# Substitutions at an antibody interface with SdhE

The binding site on the bacterial FAD assembly factor SdhE poses a mixed chemical problem. A tryptophan lies among lysine and arginine side chains, with acidic residues nearby, so a binder must accommodate an aromatic ring and both signs of charge within a small area.

Target sequence: MGEQMGKLRWRCRRGMKELDLLTLGYLERHYPTAPAEEQQAFADLLELQDPLLMSYMVGRETPADATTARVVGVMRTLLNEADGV

Starting antibody Fv: VH: QVQLQQSGPRLVRPSQTLSLTCAISGDSVTSLGYAWNWIRQSPSRGLEWLGYTFYDFVWINDYAVSVKSRITVNPDTSRNQFTLQLNSVTPEDTALYYCARLNGRSALDYWGQGTLVTVSS VL: QSALTQPASVSGSPGQSITISCTGTSSDIGGNDFVSWYQQHPDKAPKVLLYYVNKRSSGVSSRFSGSKSGNTASLTISGLQAEDQADYHCSSIDKNDHSVFGGGTKLTVL

A model of the two together, with the target as the first chain:
């Protein structure tokens, strides 16, 4: 149990500060209580390349899979909280 | 300054256990976001990742498939070090062994000095 | 039987540019941006040059640059110097979070 969270947290470290904050934020705040299919969708998102993942985060692209799109939607709320001008 | 200092025997007989130690200074073996790795190098296989351990409030390990049945990587928090234990060695385990720190999924940014281990009768 | 394929050797003259390729699969190089490059002089441990495909480690000259296209990553060294003569290793992290390495490339500077 803790091994799964520890590996996921380690996978969230991509070296791009913006993506690291969003993925770690989701992992800490939403993942523990998310449905299993959303948990899997999040784990799959961590394997995408940074340009595609960032394009999902900023709203330039949206995943075709509805479950993945819901997870991206939650992560976008974390970005929008940091984006207040 | 992070430094990794290796120690351990340089000659091991076939069927015995190879044990190496990597002492850490300038960082902690429990630092979050870092994994503590063993890598070996031989002329025939080049660099070969063997396994790691890292702390995330529990200890998490993973190992290369080629050695998974024989390897253990153990942290020692009291001495701020980690060890490699490779059981049932054969001459094919003869190599230059390195410990290294992995910074997230970015790079192996600090390496030990290397330990040449020979497995022979 | 390295997981990633590099040329065994490359050579160049001082001042030239050279490129070292590193080819993997969609399970490693093609699947993420976790590509790193290491320089190794004789009798020394490897030293990281690049990470995340193209980011230079602290103190690494801007003569070293990296790129990736599909399943192939590349290290380019411009303005070759005598001290660039070394072995160069590429690495990636695969889908199981295992580090994988190329077979290494020996660079000879004429």
């Amino acid at each position: 149990m803790g091994e799964q969270m520890g590996k996921l947290r380690w996978r969230c470290r991509r070296g791009m500060k913006e993506l690291d904050l969003l993925t770690l934020g989701y992992l800490e705040r939403h993942y523990p209580t998310a449905p299993a299919e959303e948990q899997q969708a999040f784990a799959d998102l961590l394997e995408l390349q940074d340009p595609l993942l960032m394009s999902y985060m900023v709203g330039r692209e949206t995943p075709a899979d509805a479950t993945t799109a819901r997870v991206v939607g939650v992560m976008r709320t974390l970005l929008n909280e940091a984006d207040g001008v | 300054q992070v430094q990794l200092q290796q120690s351990g025997p340089r000659l091991v007989r076939p069927s015995q256990t190879l044990s190496l130690t990597c002492a850490i200074s300038g960082d902690s073996v429990t630092s979050l976001g870092y994994a503590w790795n063993w890598i070996r190098q031989s002329p025939s296989r080049g660099l070969e990742w063997l396994g790691y351990t890292f702390y995330d409030f529990v200890w998490i390990n993973d190992y290369a498939v080629s050695v998974k049945s024989r390897i253990t990587v153990n942290p020692d928090t009291s001495r701020n070090q980690f060890t490699l234990q490779l059981n049932s060695v054969t001459p094919e385990d003869t190599a230059l062994y390195y410990c290294a720190r992995l910074n997230g999924r970015s790079a192996l940014d600090y390496w030990g000095q290397g330990t040449l281990v020979t497995v022979s009768s | 039987q390295s997981a990633l394929t590099q040329p065994a050797s490359v050579s160049g003259s001082p001042g030239q540019s050279i490129t070292i390729s590193c080819t993997g699969t969609s399970s490693d190089i093609g699947g993420n941006d976790f590509v790193s490059w290491y320089q190794q002089h004789p009798d020394k441990a490897p030293k990281v040059l690049l990470y995340y495909v193209n980011k230079r480690s602290s103190g690494v000259s801007s003569r070293f640059s990296g790129s990736k296209s599909g399943n192939t990553a590349s290290l380019t060294i411009s303005g070759l110097q005598a001290e660039d003569q070394a072995d160069y290793h590429c690495s990636s992290i695969d889908k199981n979070d295992h580090s994988v390495f190329g077979g290494g490339t020996k660079l000879t500077v004429l």

The prefixes H: and L: mark the antibody's heavy and light chains, and unprefixed residues belong to SdhE. Numbering is sequential along each chain. Structures and outcomes alike are computed, not measured. Each variant is built on and compared with the current lead, initially the starting Fv.

## Round 1: H:A35W

H:Ala35, in CDR-H1, rests against Trp10. Tryptophan here gives a large predicted loss. No reliable binding arrangement emerges, so new contacts cannot be assigned, but the indole probably needs more room than this position offers.

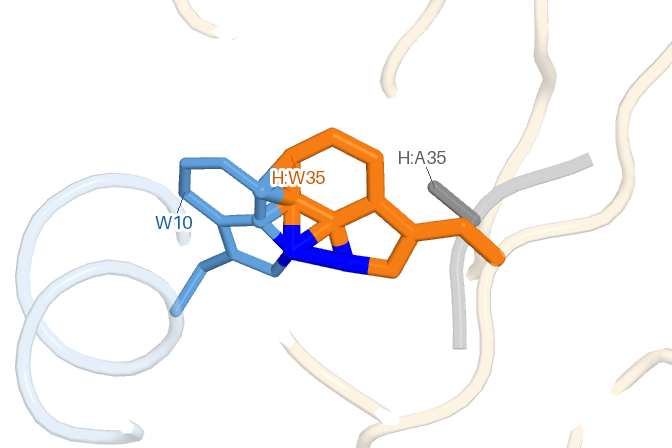
H:A35W beside Trp10, with the old side chain gray, the new one orange and the target blue. Dashes in these pictures mark polar contacts in a single prediction; the text counts only contacts that most of the models share.

## Round 2: L:Y52Q

L:Tyr52, in CDR-L2, lies against Arg14 and Gly15 and hydrogen-bonds to their backbone. With glutamine, predicted affinity increases, and the variant becomes the current lead. L:Gln52 instead makes a backbone hydrogen bond with Gln49. Elsewhere, L:Lys55 pairs with Asp50, L:Asn32 meets Glu47 and H:Leu32 meets Arg13, suggesting that removing the ring lets the antibody settle differently.

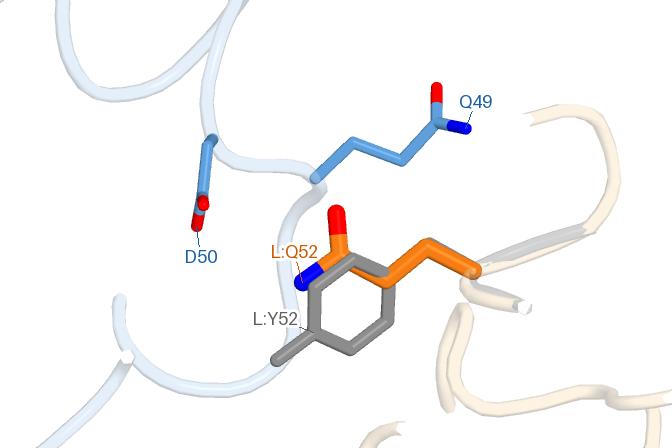
L:Y52Q near Gln49 and Asp50, with the old binder superimposed on the new pose.

## Round 3: L:F34R

L:Phe34, in CDR-L1, contacts Glu47. Arginine greatly reduces predicted binding. It forms a salt bridge with Glu47 but also approaches Arg11, and the new ion pair apparently cannot offset the lost aromatic packing and nearby like charge.

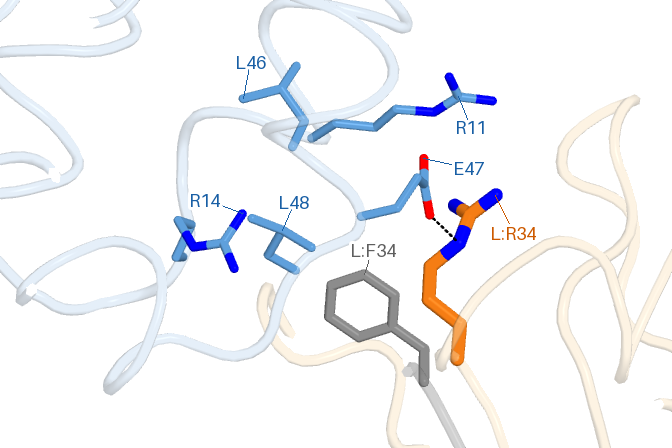
L:F34R with Arg11, Arg14 and Glu47.

## Round 4: L:F34L

Leucine replaces the same L:Phe34 ring beside Glu47. The predicted loss is large. Leucine scarcely reaches Glu47, and H:Arg105 loses its hydrogen bond to the Leu46 backbone. Together with the arginine result, this suggests that the ring's shape matters and hydrophobicity alone is insufficient.

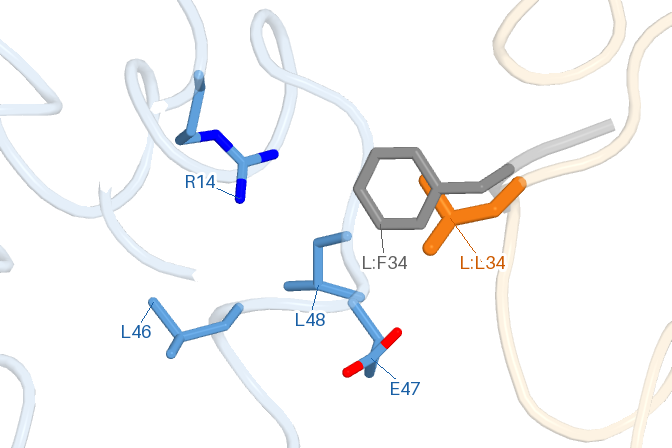
L:F34L with Leu46, Glu47 and Leu48.

## Round 5: H:F54H

H:Phe54, in CDR-H2, covers Gly6, Lys7 and Trp10. Predicted affinity decreases sharply with histidine. The modelled complex is too uncertain to interpret, although a smaller, more polar ring may cover this surface poorly.

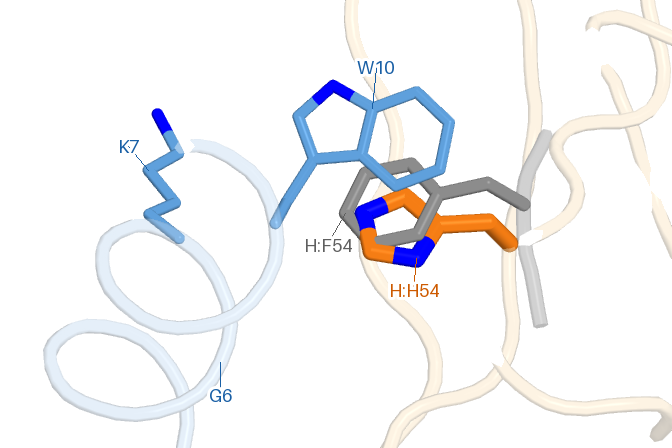
H:F54H with Gly6, Lys7 and Trp10.

## Round 6: H:D56E

H:Asp56, in CDR-H2, touches Arg9 and forms salt bridges with Arg9 and Arg13. Glutamate brings a predicted gain and is carried forward. H:Glu56 keeps the Arg13 bridge, makes a backbone hydrogen bond with Arg9 and lies against Gly6, Arg9, Trp10 and Arg13. The extra methylene plausibly broadens packing while preserving charge. Elsewhere, H:Phe57 meets Arg9 and L:Asp33 bonds to Gln49, while the L:Lys55 and L:Asn32 contacts from round 2 lapse.

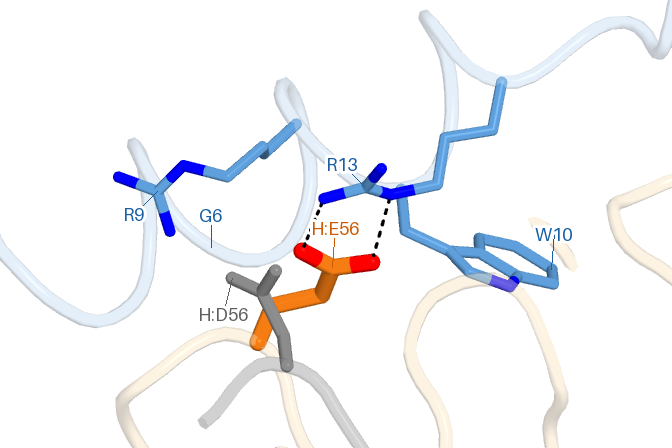
H:D56E with Gly6, Arg9, Trp10 and Arg13.

## Round 7: L:N32D

L:Asn32, in CDR-L1, now only grazes Glu47. Predicted binding is reduced with aspartate. The new residue has little contact with Glu47 or Gln49, while Lys7 loses its salt bridge to H:Asp62 and its packing with H:Phe54. Repulsion from Glu47 might shift the antibody, but the local contacts do not establish a cause.

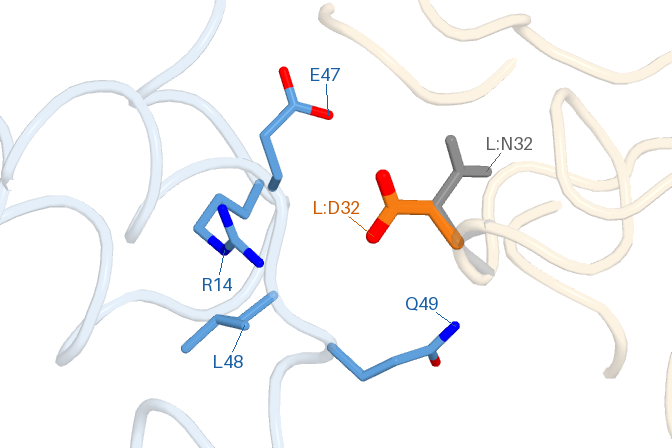
L:N32D near Glu47 and Gln49, with the old binder superimposed on the new pose.

## Round 8: H:G104R

H:Gly104, in CDR-H3, lightly brushes Trp10 and Arg13. Arginine produces a predicted loss. It lies along Arg13 and Arg14, but neighbouring H:Arg105 no longer packs against Trp10 and Arg11. The added bulk seems to gain contacts at its neighbour's expense.

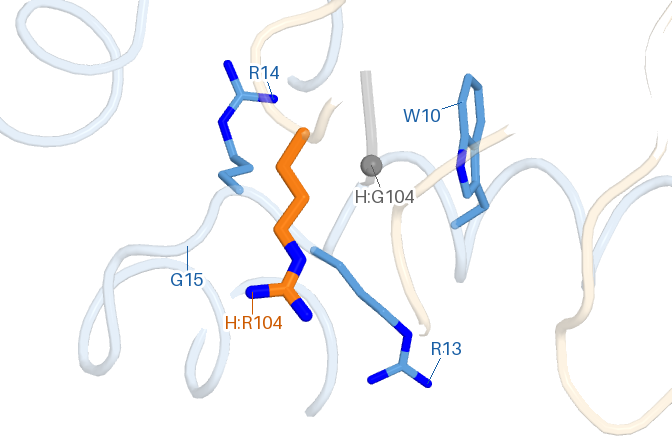
H:G104R with Trp10, Arg13 and Arg14.

## Round 9: L:D97W

L:Asp97, in CDR-L3, contacts Lys7, Trp10 and Arg11, forming salt bridges with the basic residues. With tryptophan, predicted affinity decreases. The indole rests against Arg11, which probably fails to compensate for the lost charge pairing.

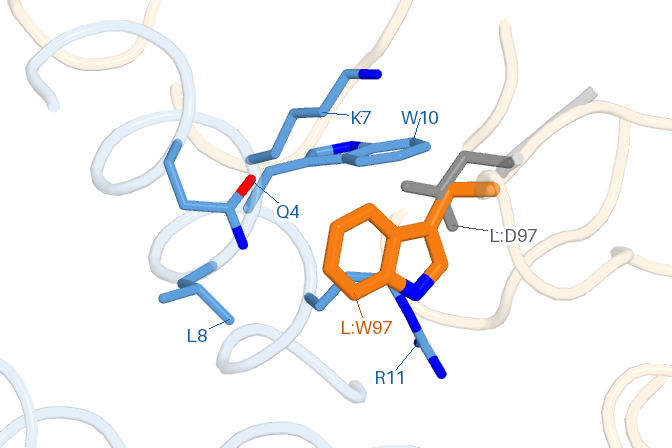
L:D97W with Lys7, Trp10 and Arg11.

## Round 10: H:F54K

In the current lead, H:Phe54 lies against Lys7 and Trp10. Lysine causes a large predicted loss. It retains only the Trp10 contact, and H:Gly33 loses its backbone hydrogen bond to that residue. As with histidine, the likely cost is the missing broad, nonpolar ring.

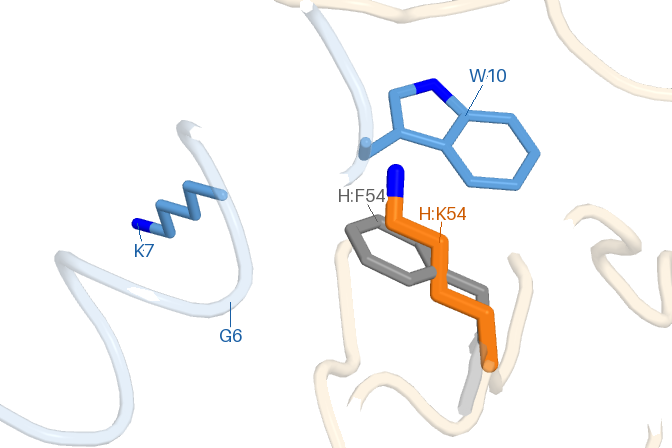
H:F54K with Gly6, Lys7 and Trp10.

## Round 11: H:G104N

Asparagine replaces H:Gly104 at the fringe of Trp10 and Arg13. Predicted binding is reduced. H:Asn104 makes backbone hydrogen bonds with Arg11 and Arg13, but H:Arg105 loses its Glu47 salt bridge and Leu46 hydrogen bond. Again, a side chain here appears to disturb the adjacent arginine.

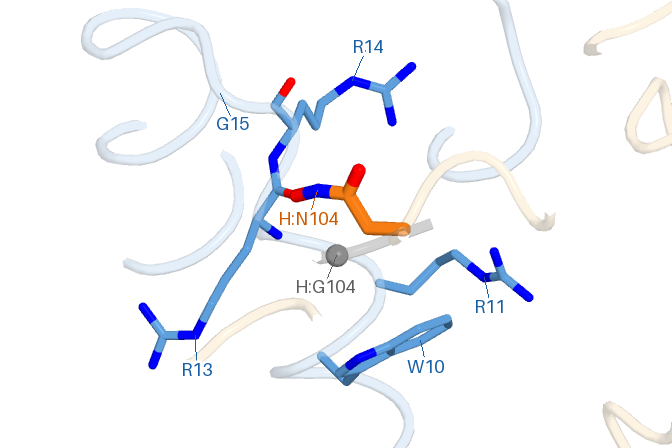
H:G104N with Trp10, Arg11 and Arg13.

## Round 12: H:I60V and H:S106K

H:Ile60, in CDR-H2, contacts Glu3 and Gly6, whereas H:Ser106, in CDR-H3, has no consistent target partner. Valine and lysine together give a predicted gain, and both enter the current lead. H:Val60 keeps the isoleucine's contacts and adds Lys7, while H:Lys106 hydrogen-bonds to the Arg14 backbone. A closer fit, a longer reach or both may contribute, since neither substitution is tested alone.

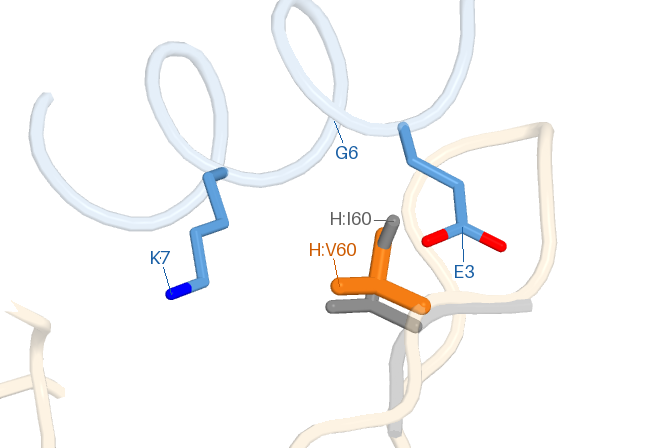
H:I60V with Glu3, Gly6 and Lys7.

## Round 13: L:D97E

L:Asp97 bridges Lys7 and Arg11 while touching Trp10. Lengthening it to glutamate decreases predicted affinity. L:Glu97 hydrogen-bonds to Trp10 and retains the Arg11 bridge, but loses the bridge to Lys7, as the tryptophan variant does. Aspartate's length seems suited to engaging both charges.

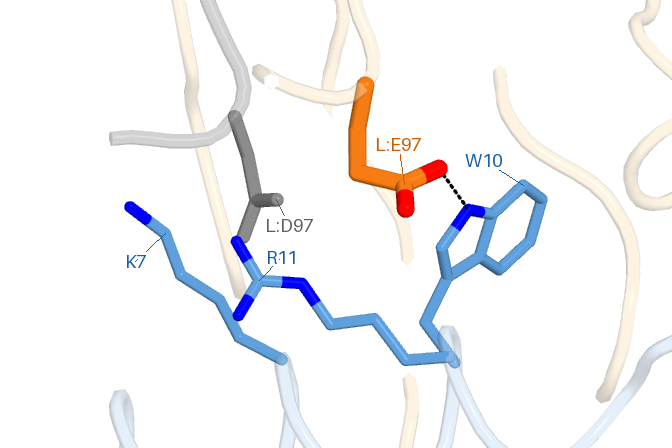
L:D97E with Lys7, Trp10 and Arg11.

## Round 14: H:G104S and L:Q52Y

H:Gly104 has only marginal contact with Trp10, as does L:Gln52 with Gln49. Introducing serine and restoring tyrosine yields a predicted loss. Neither new residue engages the target closely, and H:Arg105 loses its packing with Trp10. The result agrees with earlier preferences at both positions, but their contributions cannot be separated.

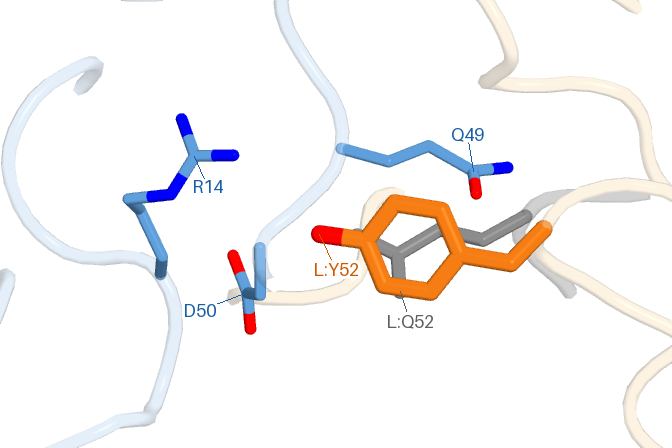
L:Q52Y with Arg14, Gln49 and Asp50.

## Round 15: H:L32D

H:Leu32, in CDR-H1, leans against Arg13. Predicted binding is greatly reduced with aspartate. Salt bridges form with Arg9 and Arg13, yet H:Gly33 loses its Trp10 hydrogen bond and H:Phe54 loses contact with Gly6 and Lys7. The new ion pairs may draw the loops away from a better packing arrangement.

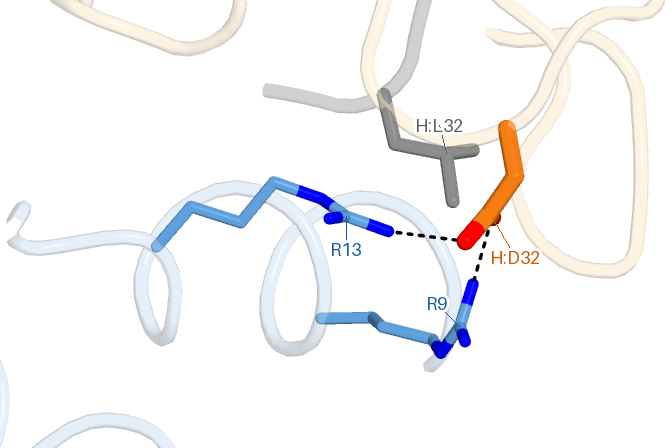
H:L32D with Arg9 and Arg13.

## Round 16: H:F57E

H:Phe57, in CDR-H2, rests on Arg9. Glutamate leaves predicted binding essentially unchanged, and the current lead keeps phenylalanine. H:Glu57 preserves the contact and adds a salt bridge to Arg9, whose benefit may be offset by the cost of desolvating the charges.

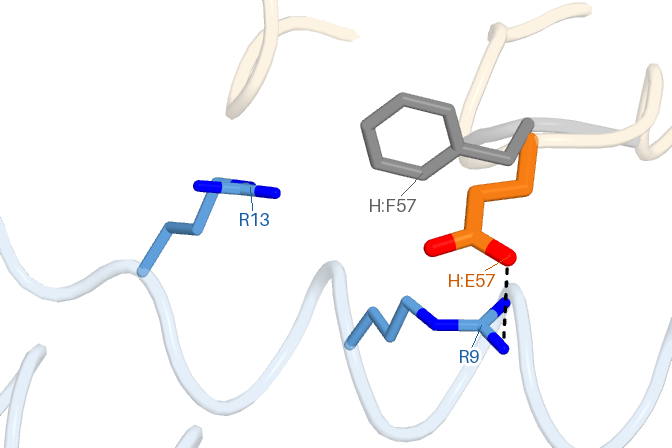
H:F57E with Arg9 and Arg13.

## The resulting design

The best variant is that of round 12, carrying L:Y52Q, H:D56E, H:I60V and H:S106K. Its predicted gain over the start is large, and its interface is modelled with moderate confidence.

Final sequence: VH: QVQLQQSGPRLVRPSQTLSLTCAISGDSVTSLGYAWNWIRQSPSRGLEWLGYTFYEFVWVNDYAVSVKSRITVNPDTSRNQFTLQLNSVTPEDTALYYCARLNGRKALDYWGQGTLVTVSS VL: QSALTQPASVSGSPGQSITISCTGTSSDIGGNDFVSWYQQHPDKAPKVLLYQVNKRSSGVSSRFSGSKSGNTASLTISGLQAEDQADYHCSSIDKNDHSVFGGGTKLTVL

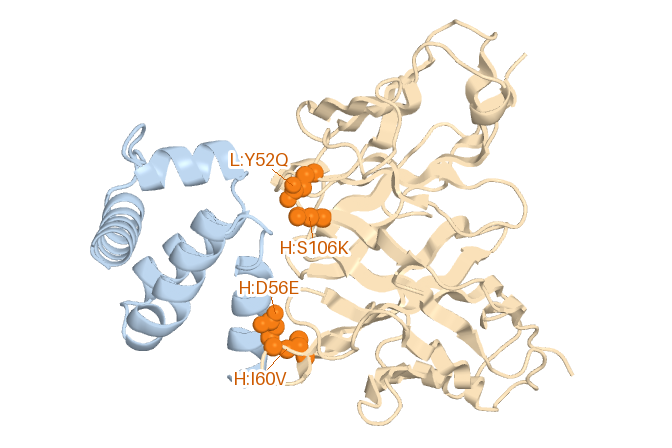
The final complex, with SdhE pale blue, the antibody pale orange and side chains that differ from the start as orange spheres.

## What SdhE asks of a binder

The predictions favor close packing around Trp10, with a small H:Ala35 and an aromatic H:Phe54. They also favor nonpolar contact with charged target residues, through H:Leu32 against Arg13 and L:Phe34 against Glu47. The preferred acid length depends on position: the longer H:Glu56 pairs with Arg13, while the shorter L:Asp97 engages both Lys7 and Arg11.

In CDR-H3, H:Gly104 appears to leave H:Arg105 free to reach Trp10, Leu46 and Glu47. L:Gln52 is preferred to tyrosine, H:Val60 and H:Lys106 are supported as a pair, and H:Phe57 tolerates replacement by glutamate.

The predictions disfavor crowding Trp10, adding a side chain at H:Gly104, making L:Asn32 acidic, and trading the packing of H:Leu32 or L:Phe34 for salt bridges. On this charged surface, a new ion pair does not by itself improve predicted binding.